# Designing a minibinder against arsenate reductase ArsC

The target is ArsC from Moraxella, an enzyme that reduces arsenate to arsenite. The binding site spans strand, helix and loop residues, combining a hydrophobic patch with prolines and polar groups.

Target sequence: MTNKPPYNILFICTHNRCRSIIAEAITNTILPEKFTAYSAGSNPDGNGVHPKTIEYLKAQGYDTDSLRSKDMLEFTQPDAPVMDFIITVCDQSRGEACPVWPGQPVTAHWGMADPSTITDETEQQRAFSQVQHQFVNRIRLLDSLPIEKLDKLALTKQVKDIAEQTTIVADTE

Starting minibinder, 76 residues: QPVRNMTLAEAASLILRYVENPTPALERRVREIVEERLDLRNMAGFALMVVKHGTEKEKARMREHLRRKVKEYAAQ

All structures and binding outcomes here are computed, and none has been checked by experiment. Each round makes a substitution in the parent sequence, meaning the best design so far, which stays the same unless a substitution is carried forward.

## Round 1: Arg61Tyr

Arg61, in the binder's fourth helix, forms a salt bridge with target Asp71 and a hydrogen bond to the backbone of target Ser42. What happens with tyrosine in its place?

Prediction: The variant is far less likely to bind, by the model, and has no reliable placement on the target. Tyrosine can donate a hydrogen bond but lacks a positive charge, so losing the salt bridge is a likely cause.

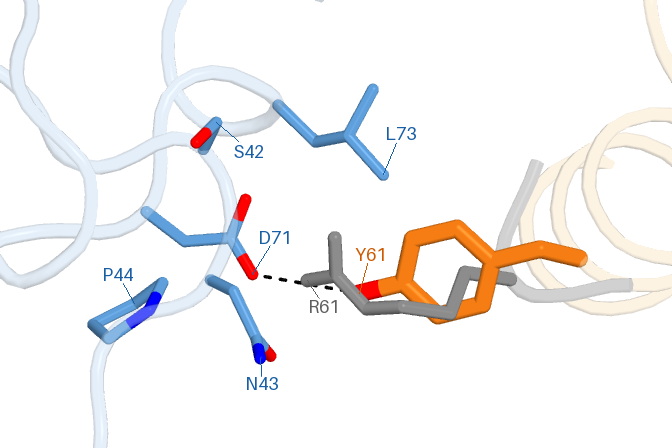
Arg61Tyr, with the old side chain in gray, the new one in orange, and target Ser42, Asn43, Pro44, Asp71 and Leu73 in blue. In every panel, a dashed line is a polar contact in that particular model; some don't hold up in repeat predictions, and the text doesn't count them.

## Round 2: Asp39Ile

Asp39 lies in a binder loop and rests against target Pro78. How does hydrophobic isoleucine compare?

Prediction: The predicted effect is neutral. Ile39 also rests against Pro78, while binder Leu8 loses its contact with that proline. Any benefit from the more hydrophobic side chain may be offset by this loss.

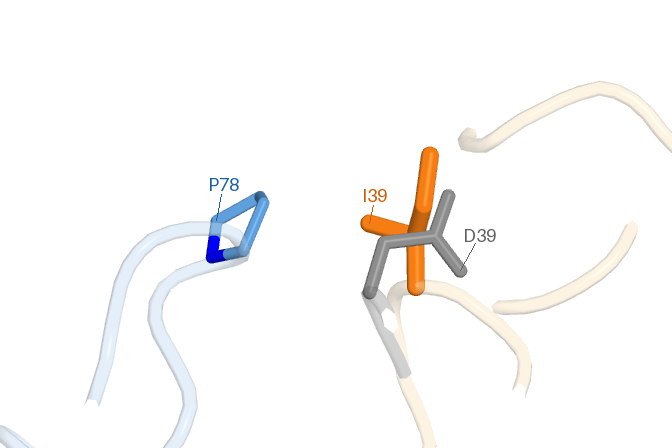
Asp39Ile beside target Pro78.

## Round 3: Met49Ile

Met49, in the binder's third helix, touches target Met72, Pro99 and Trp101. What does shorter, branched isoleucine do here?

Prediction: By the model, binding is about as likely as before. Ile49 keeps only the Trp101 contact, suggesting that methionine's reach to Met72 and Pro99 is dispensable.

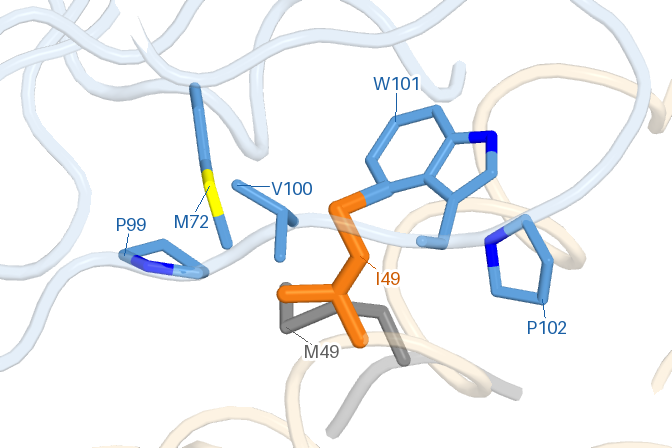
Met49Ile with target Met72, Pro99, Val100, Trp101 and Pro102.

## Round 4: Arg61Phe

Phenylalanine replaces binder Arg61, the partner of target Asp71 and Ser42. How does a nonpolar ring fare?

Prediction: The predicted effect is strongly negative, and no dependable binding arrangement emerges. Phenylalanine can supply neither the salt bridge nor the hydrogen bond, which supports the idea that this spot favors a positive charge.

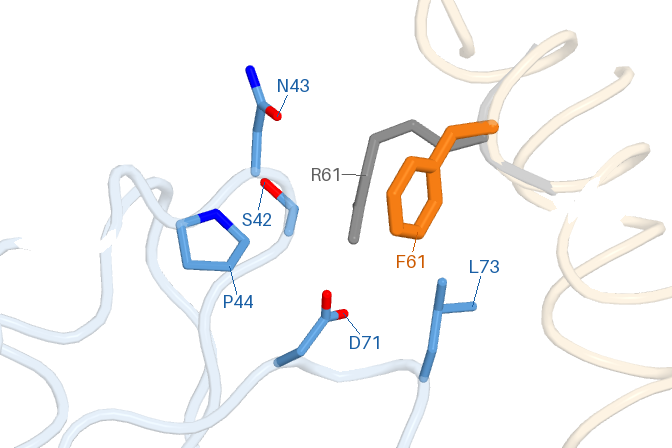
Arg61Phe, overlaid on the parent's pose, with target Ser42, Asn43, Pro44, Asp71 and Leu73.

## Round 5: Met62Arg

Met62, in the binder's fourth helix, lies against target Leu73. What follows when it becomes arginine?

Prediction: Binding becomes much less likely, by the model, which cannot place the binder with confidence. Arginine is long and flexible like methionine, but its charged tip is probably costly to bury against a leucine.

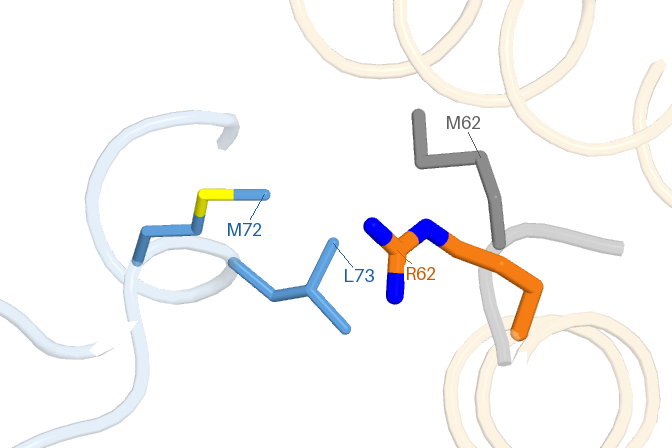
Met62Arg with target Met72 and Leu73.

## Round 6: Val50Arg

Val50, in the binder's third helix, only grazes target Met72. What difference does a long, charged arginine make?

Prediction: Predicted binding is essentially unchanged. Arg50 forms a hydrogen bond to the backbone of target Ser42, while binder Arg61 gives up that bond and forms one with target Asn43. Binder Phe46 also gains contact with target Leu73. The interface seems to be rearranged with little net gain.

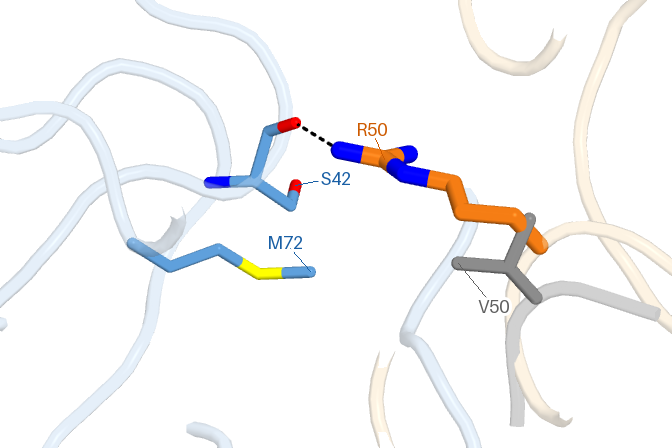
Val50Arg with target Ser42 and Met72.

## Round 7: Met62Leu

Leucine takes the place of binder Met62, which contacts target Leu73. Does the change in shape matter?

Prediction: The variant is about as likely to bind as the parent sequence, by the model. Leu62 only brushes Leu73, so a nonpolar side chain of similar bulk may suffice even without close packing.

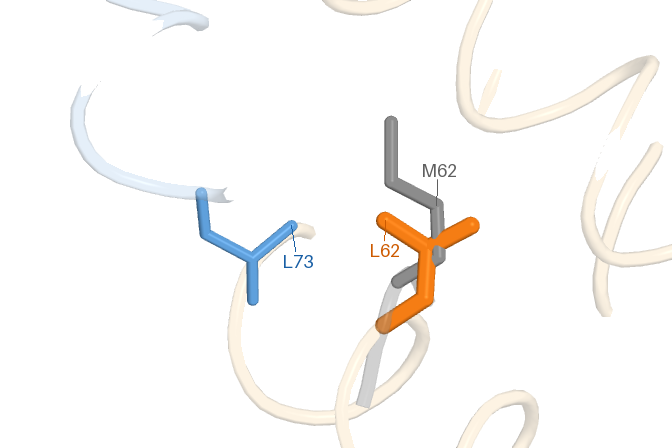
Met62Leu beside target Leu73.

## Round 8: Phe46His

Phe46, in the binder's third helix, nestles among target Leu10, Met72, Phe75 and Thr76. How does histidine's ring compare?

Prediction: The predicted effect is large and negative, leaving the binder's position uncertain. Histidine is smaller and more polar, and probably suits this mostly hydrophobic patch poorly.

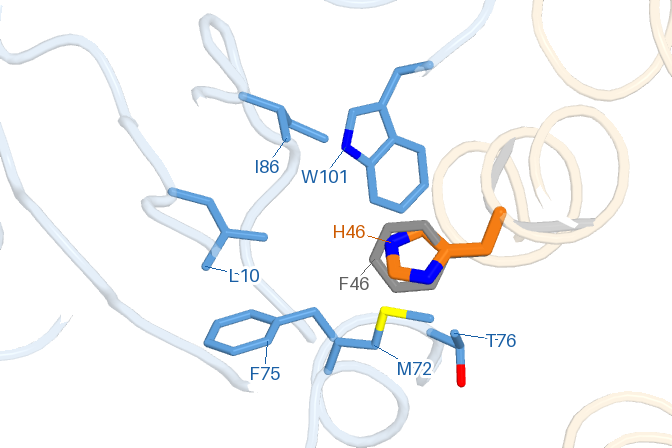
Phe46His, overlaid on the parent's pose, with target Leu10, Met72, Phe75, Thr76, Ile86 and Trp101.

## Round 9: Asp39Arg

Arginine reverses the charge of binder Asp39, the loop residue against target Pro78. What is the result?

Prediction: By the model, this design is far less likely to bind, and it yields no trustworthy complex. Added bulk or positive charge might disturb the loop, but the Pro78 contact alone does not explain so large a drop.

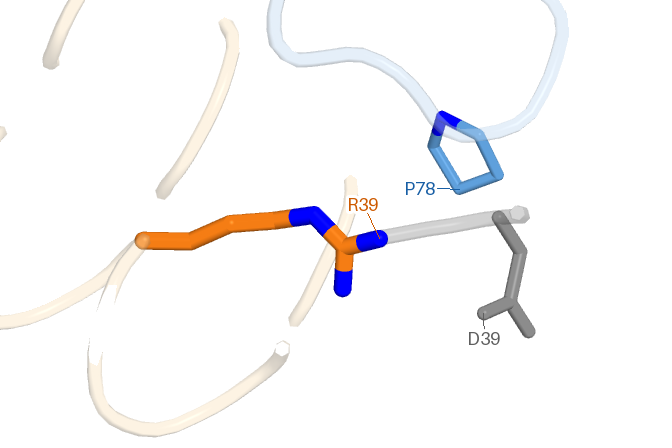
Asp39Arg, overlaid on the parent's pose, beside target Pro78.

## Round 10: Phe46Gln

Binder Phe46 presents its ring to target Leu10, Met72, Phe75 and Thr76. What if flexible glutamine stands there?

Prediction: The predicted effect is negative, with no well-defined placement on the target. Glutamine's polar amide is probably a poor replacement for a broad hydrophobic face.

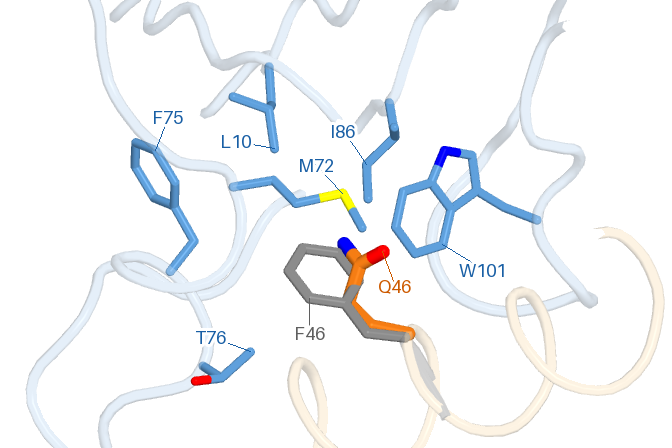
Phe46Gln, overlaid on the parent's pose, with target Leu10, Met72, Phe75, Thr76, Ile86 and Trp101.

## Round 11: Phe46Tyr

Tyrosine adds a hydroxyl to binder Phe46, the ring touching target Leu10, Met72, Phe75 and Thr76. How does the design respond?

Prediction: The predicted effect is roughly neutral. Tyr46 keeps the Met72 contact and picks up target Leu73, while losing Leu10, Phe75 and Thr76. Retaining the six-membered aromatic ring appears to preserve enough hydrophobic packing.

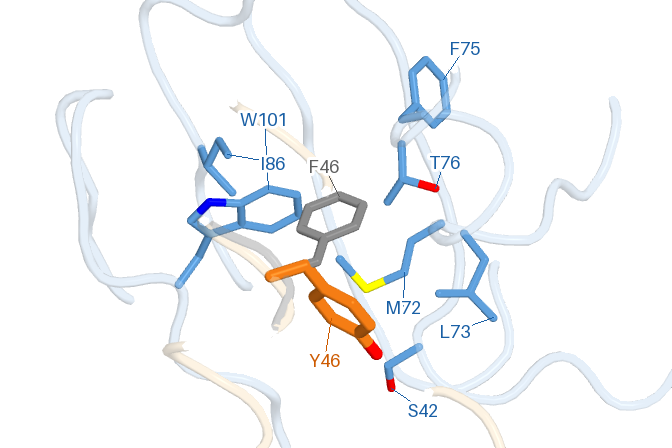
Phe46Tyr with target Ser42, Met72, Leu73, Phe75, Thr76, Ile86 and Trp101.

## Round 12: Phe46Arg

Arginine has a flat, charged group at the end of a long chain. What happens when it replaces binder Phe46 amid target Leu10, Met72, Phe75 and Thr76?

Prediction: The model finds binding much less likely and settles on no convincing arrangement. These target side chains offer no counter-charge, so shedding the water around arginine is probably too costly.

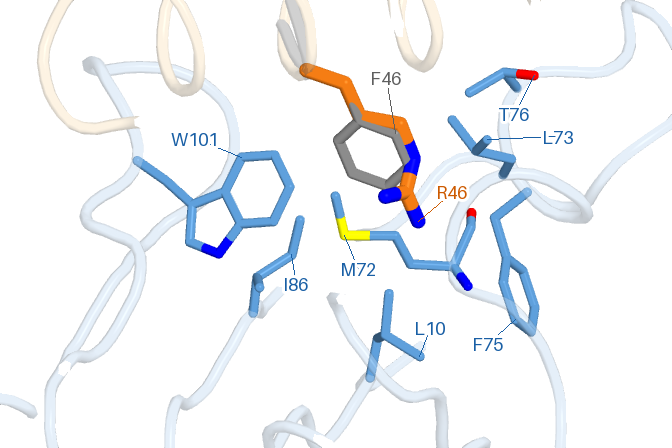
Phe46Arg, overlaid on the parent's pose, with target Leu10, Met72, Leu73, Phe75, Thr76, Ile86 and Trp101.

## Round 13: Arg31Tyr

Arg31, in the binder's second helix, makes no consistent contact with the target. What does tyrosine do at this position?

Prediction: The predicted effect is strongly positive, and Arg31Tyr is carried forward into the parent sequence. Tyr31 lies against target Pro102. Aromatic rings often pair well with proline rings, and this contact probably extends the interface along the target's loop.

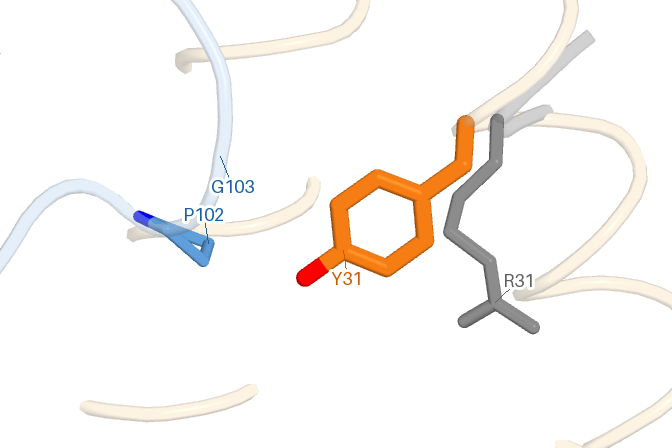
Arg31Tyr with target Pro102 and Gly103.

## Round 14: Met62Ala

In the parent sequence, now carrying Tyr31, binder Met62 still contacts target Leu73. What comes of shortening it to alanine?

Prediction: The variant is far less likely to bind, by the model. Ala62 has no lasting target contact. Binder Phe46 trades target Leu10 and Phe75 for Leu73, binder Glu58 loses a hydrogen bond to target Ser42, and binder Glu35 gains one to target Gln104. Since leucine is tolerated, nonpolar bulk at position 62 may help seat the surrounding interface.

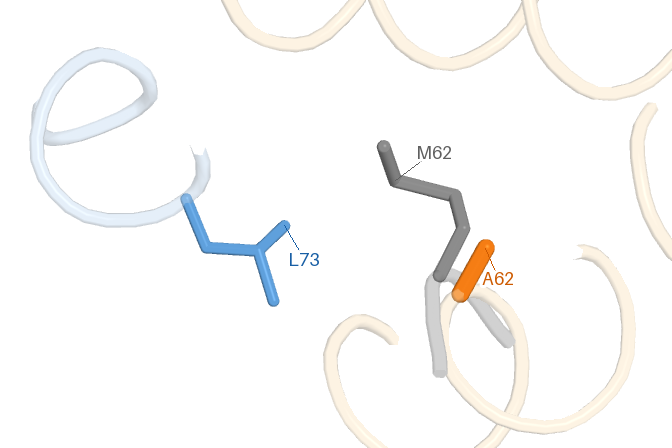
Met62Ala beside target Leu73.

## Round 15: Gly45Thr

Gly45, in the binder's third helix, makes only glancing contact with target Trp101. What happens when threonine puts a branched side chain there?

Prediction: Binding is far more likely, by the model, and Gly45Thr joins Arg31Tyr in the parent sequence. Thr45 fits against target Ile86, Trp101 and Pro105, probably filling space that glycine leaves empty. Nearby, binder Arg41 gains contact with target Val82, binder Asn42 adds a hydrogen bond to the backbone of target Met83, and binder Met49 shifts from target Met72 to Ile86.

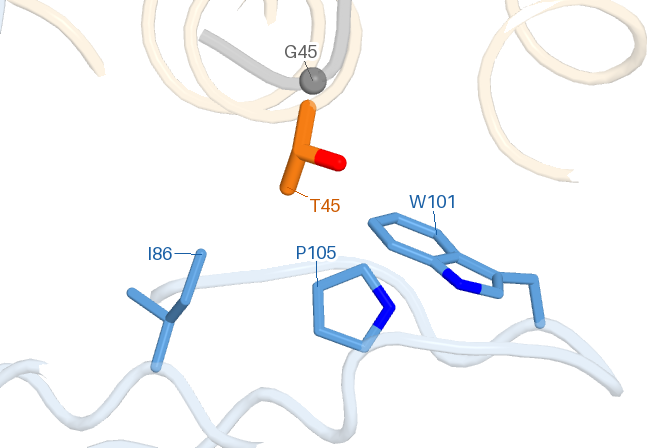
Gly45Thr with target Ile86, Trp101 and Pro105.

## Round 16: Asp39Leu

With Tyr31 and Thr45 in place, binder Asp39 still rests on target Pro78. How does leucine, similar in shape but nonpolar, compare?

Prediction: The predicted effect is negative. Leu39 scarcely reaches Pro78, and binder Leu8 loses contact with it. Isoleucine also costs the Leu8 contact but keeps its own, so weakening both may explain the difference, although the parent sequences differ too.

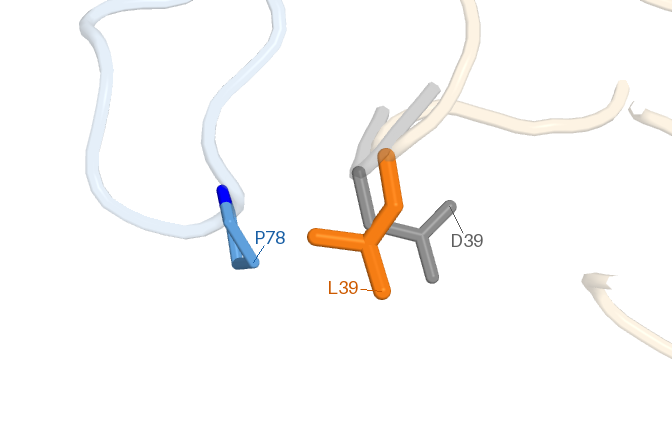
Asp39Leu beside target Pro78.

## Round 17: Arg61Lys

Binder Arg61 now touches target Asn43, alongside its salt bridge to Asp71 and hydrogen bond to the Ser42 backbone. What changes with lysine?

Prediction: By the model, the likelihood of binding stays about the same, so Arg61 remains. Lys61 keeps the salt bridge and hydrogen bond and touches target Leu73 in place of Asn43, while binder Arg41 gains contact with target Gln104. Set against the aromatic substitutions, this suggests that a positive charge on a long side chain is what matters.

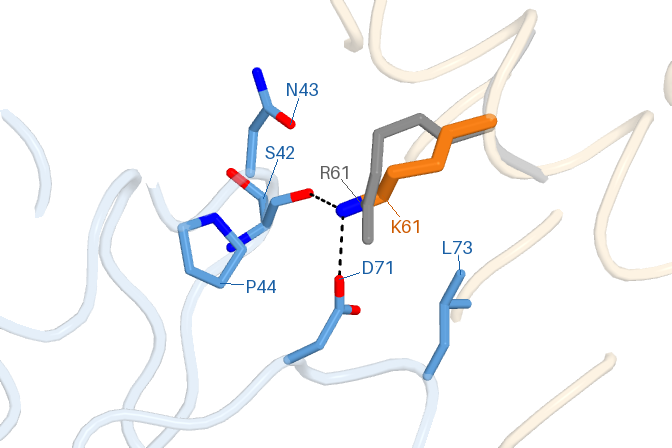
Arg61Lys with target Ser42, Asn43, Pro44, Asp71 and Leu73.

## The resulting design

The best design combines Arg31Tyr and Gly45Thr and is, by the model, far more likely to bind than the starting minibinder. In this complex, binder Tyr31 lies against target Trp101 instead of Pro102, so its exact partner on that loop is less certain.

Final sequence: QPVRNMTLAEAASLILRYVENPTPALERRVYEIVEERLDLRNMATFALMVVKHGTEKEKARMREHLRRKVKEYAAQ

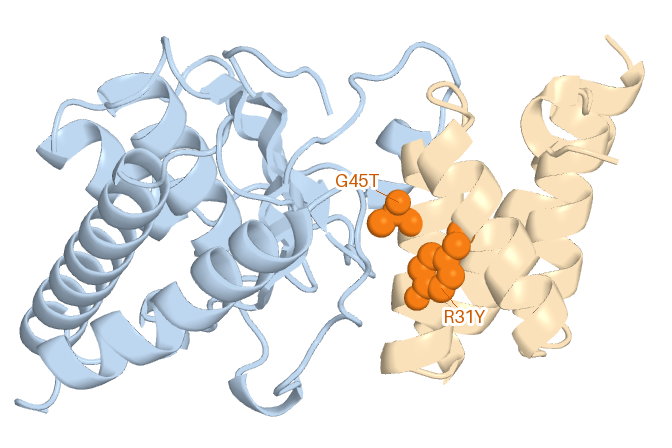
The whole final complex, with the target in pale blue, the binder in pale orange, and the side chains from Arg31Tyr and Gly45Thr as orange spheres.

## What this target wants from a binder

The predictions favor close packing from the binder's third helix onto the target's hydrophobic patch. That means phenylalanine or tyrosine at position 46, near target Met72, and threonine at 45, against target Ile86, Trp101 and Pro105. They also favor tyrosine at 31 beside the target's Trp101 loop, methionine or leucine at 62 near target Leu73, and arginine or lysine at 61 to pair with target Asp71.

Binder Asn42 forms hydrogen bonds to the target backbone, and binder His65 and Lys69 form them with target Thr76 and Gln77, respectively, though no substitution tests their importance. Isoleucine at binder position 39 or 49 and arginine at 50 are tolerated without predicted gain.

The predictions argue against histidine, glutamine or arginine at binder position 46, uncharged aromatic rings at 61, arginine or alanine at 62, and arginine or leucine at 39. Overall, they favor keeping the aromatic anchor and the salt bridge while adding packing where the binder makes little contact around target Trp101.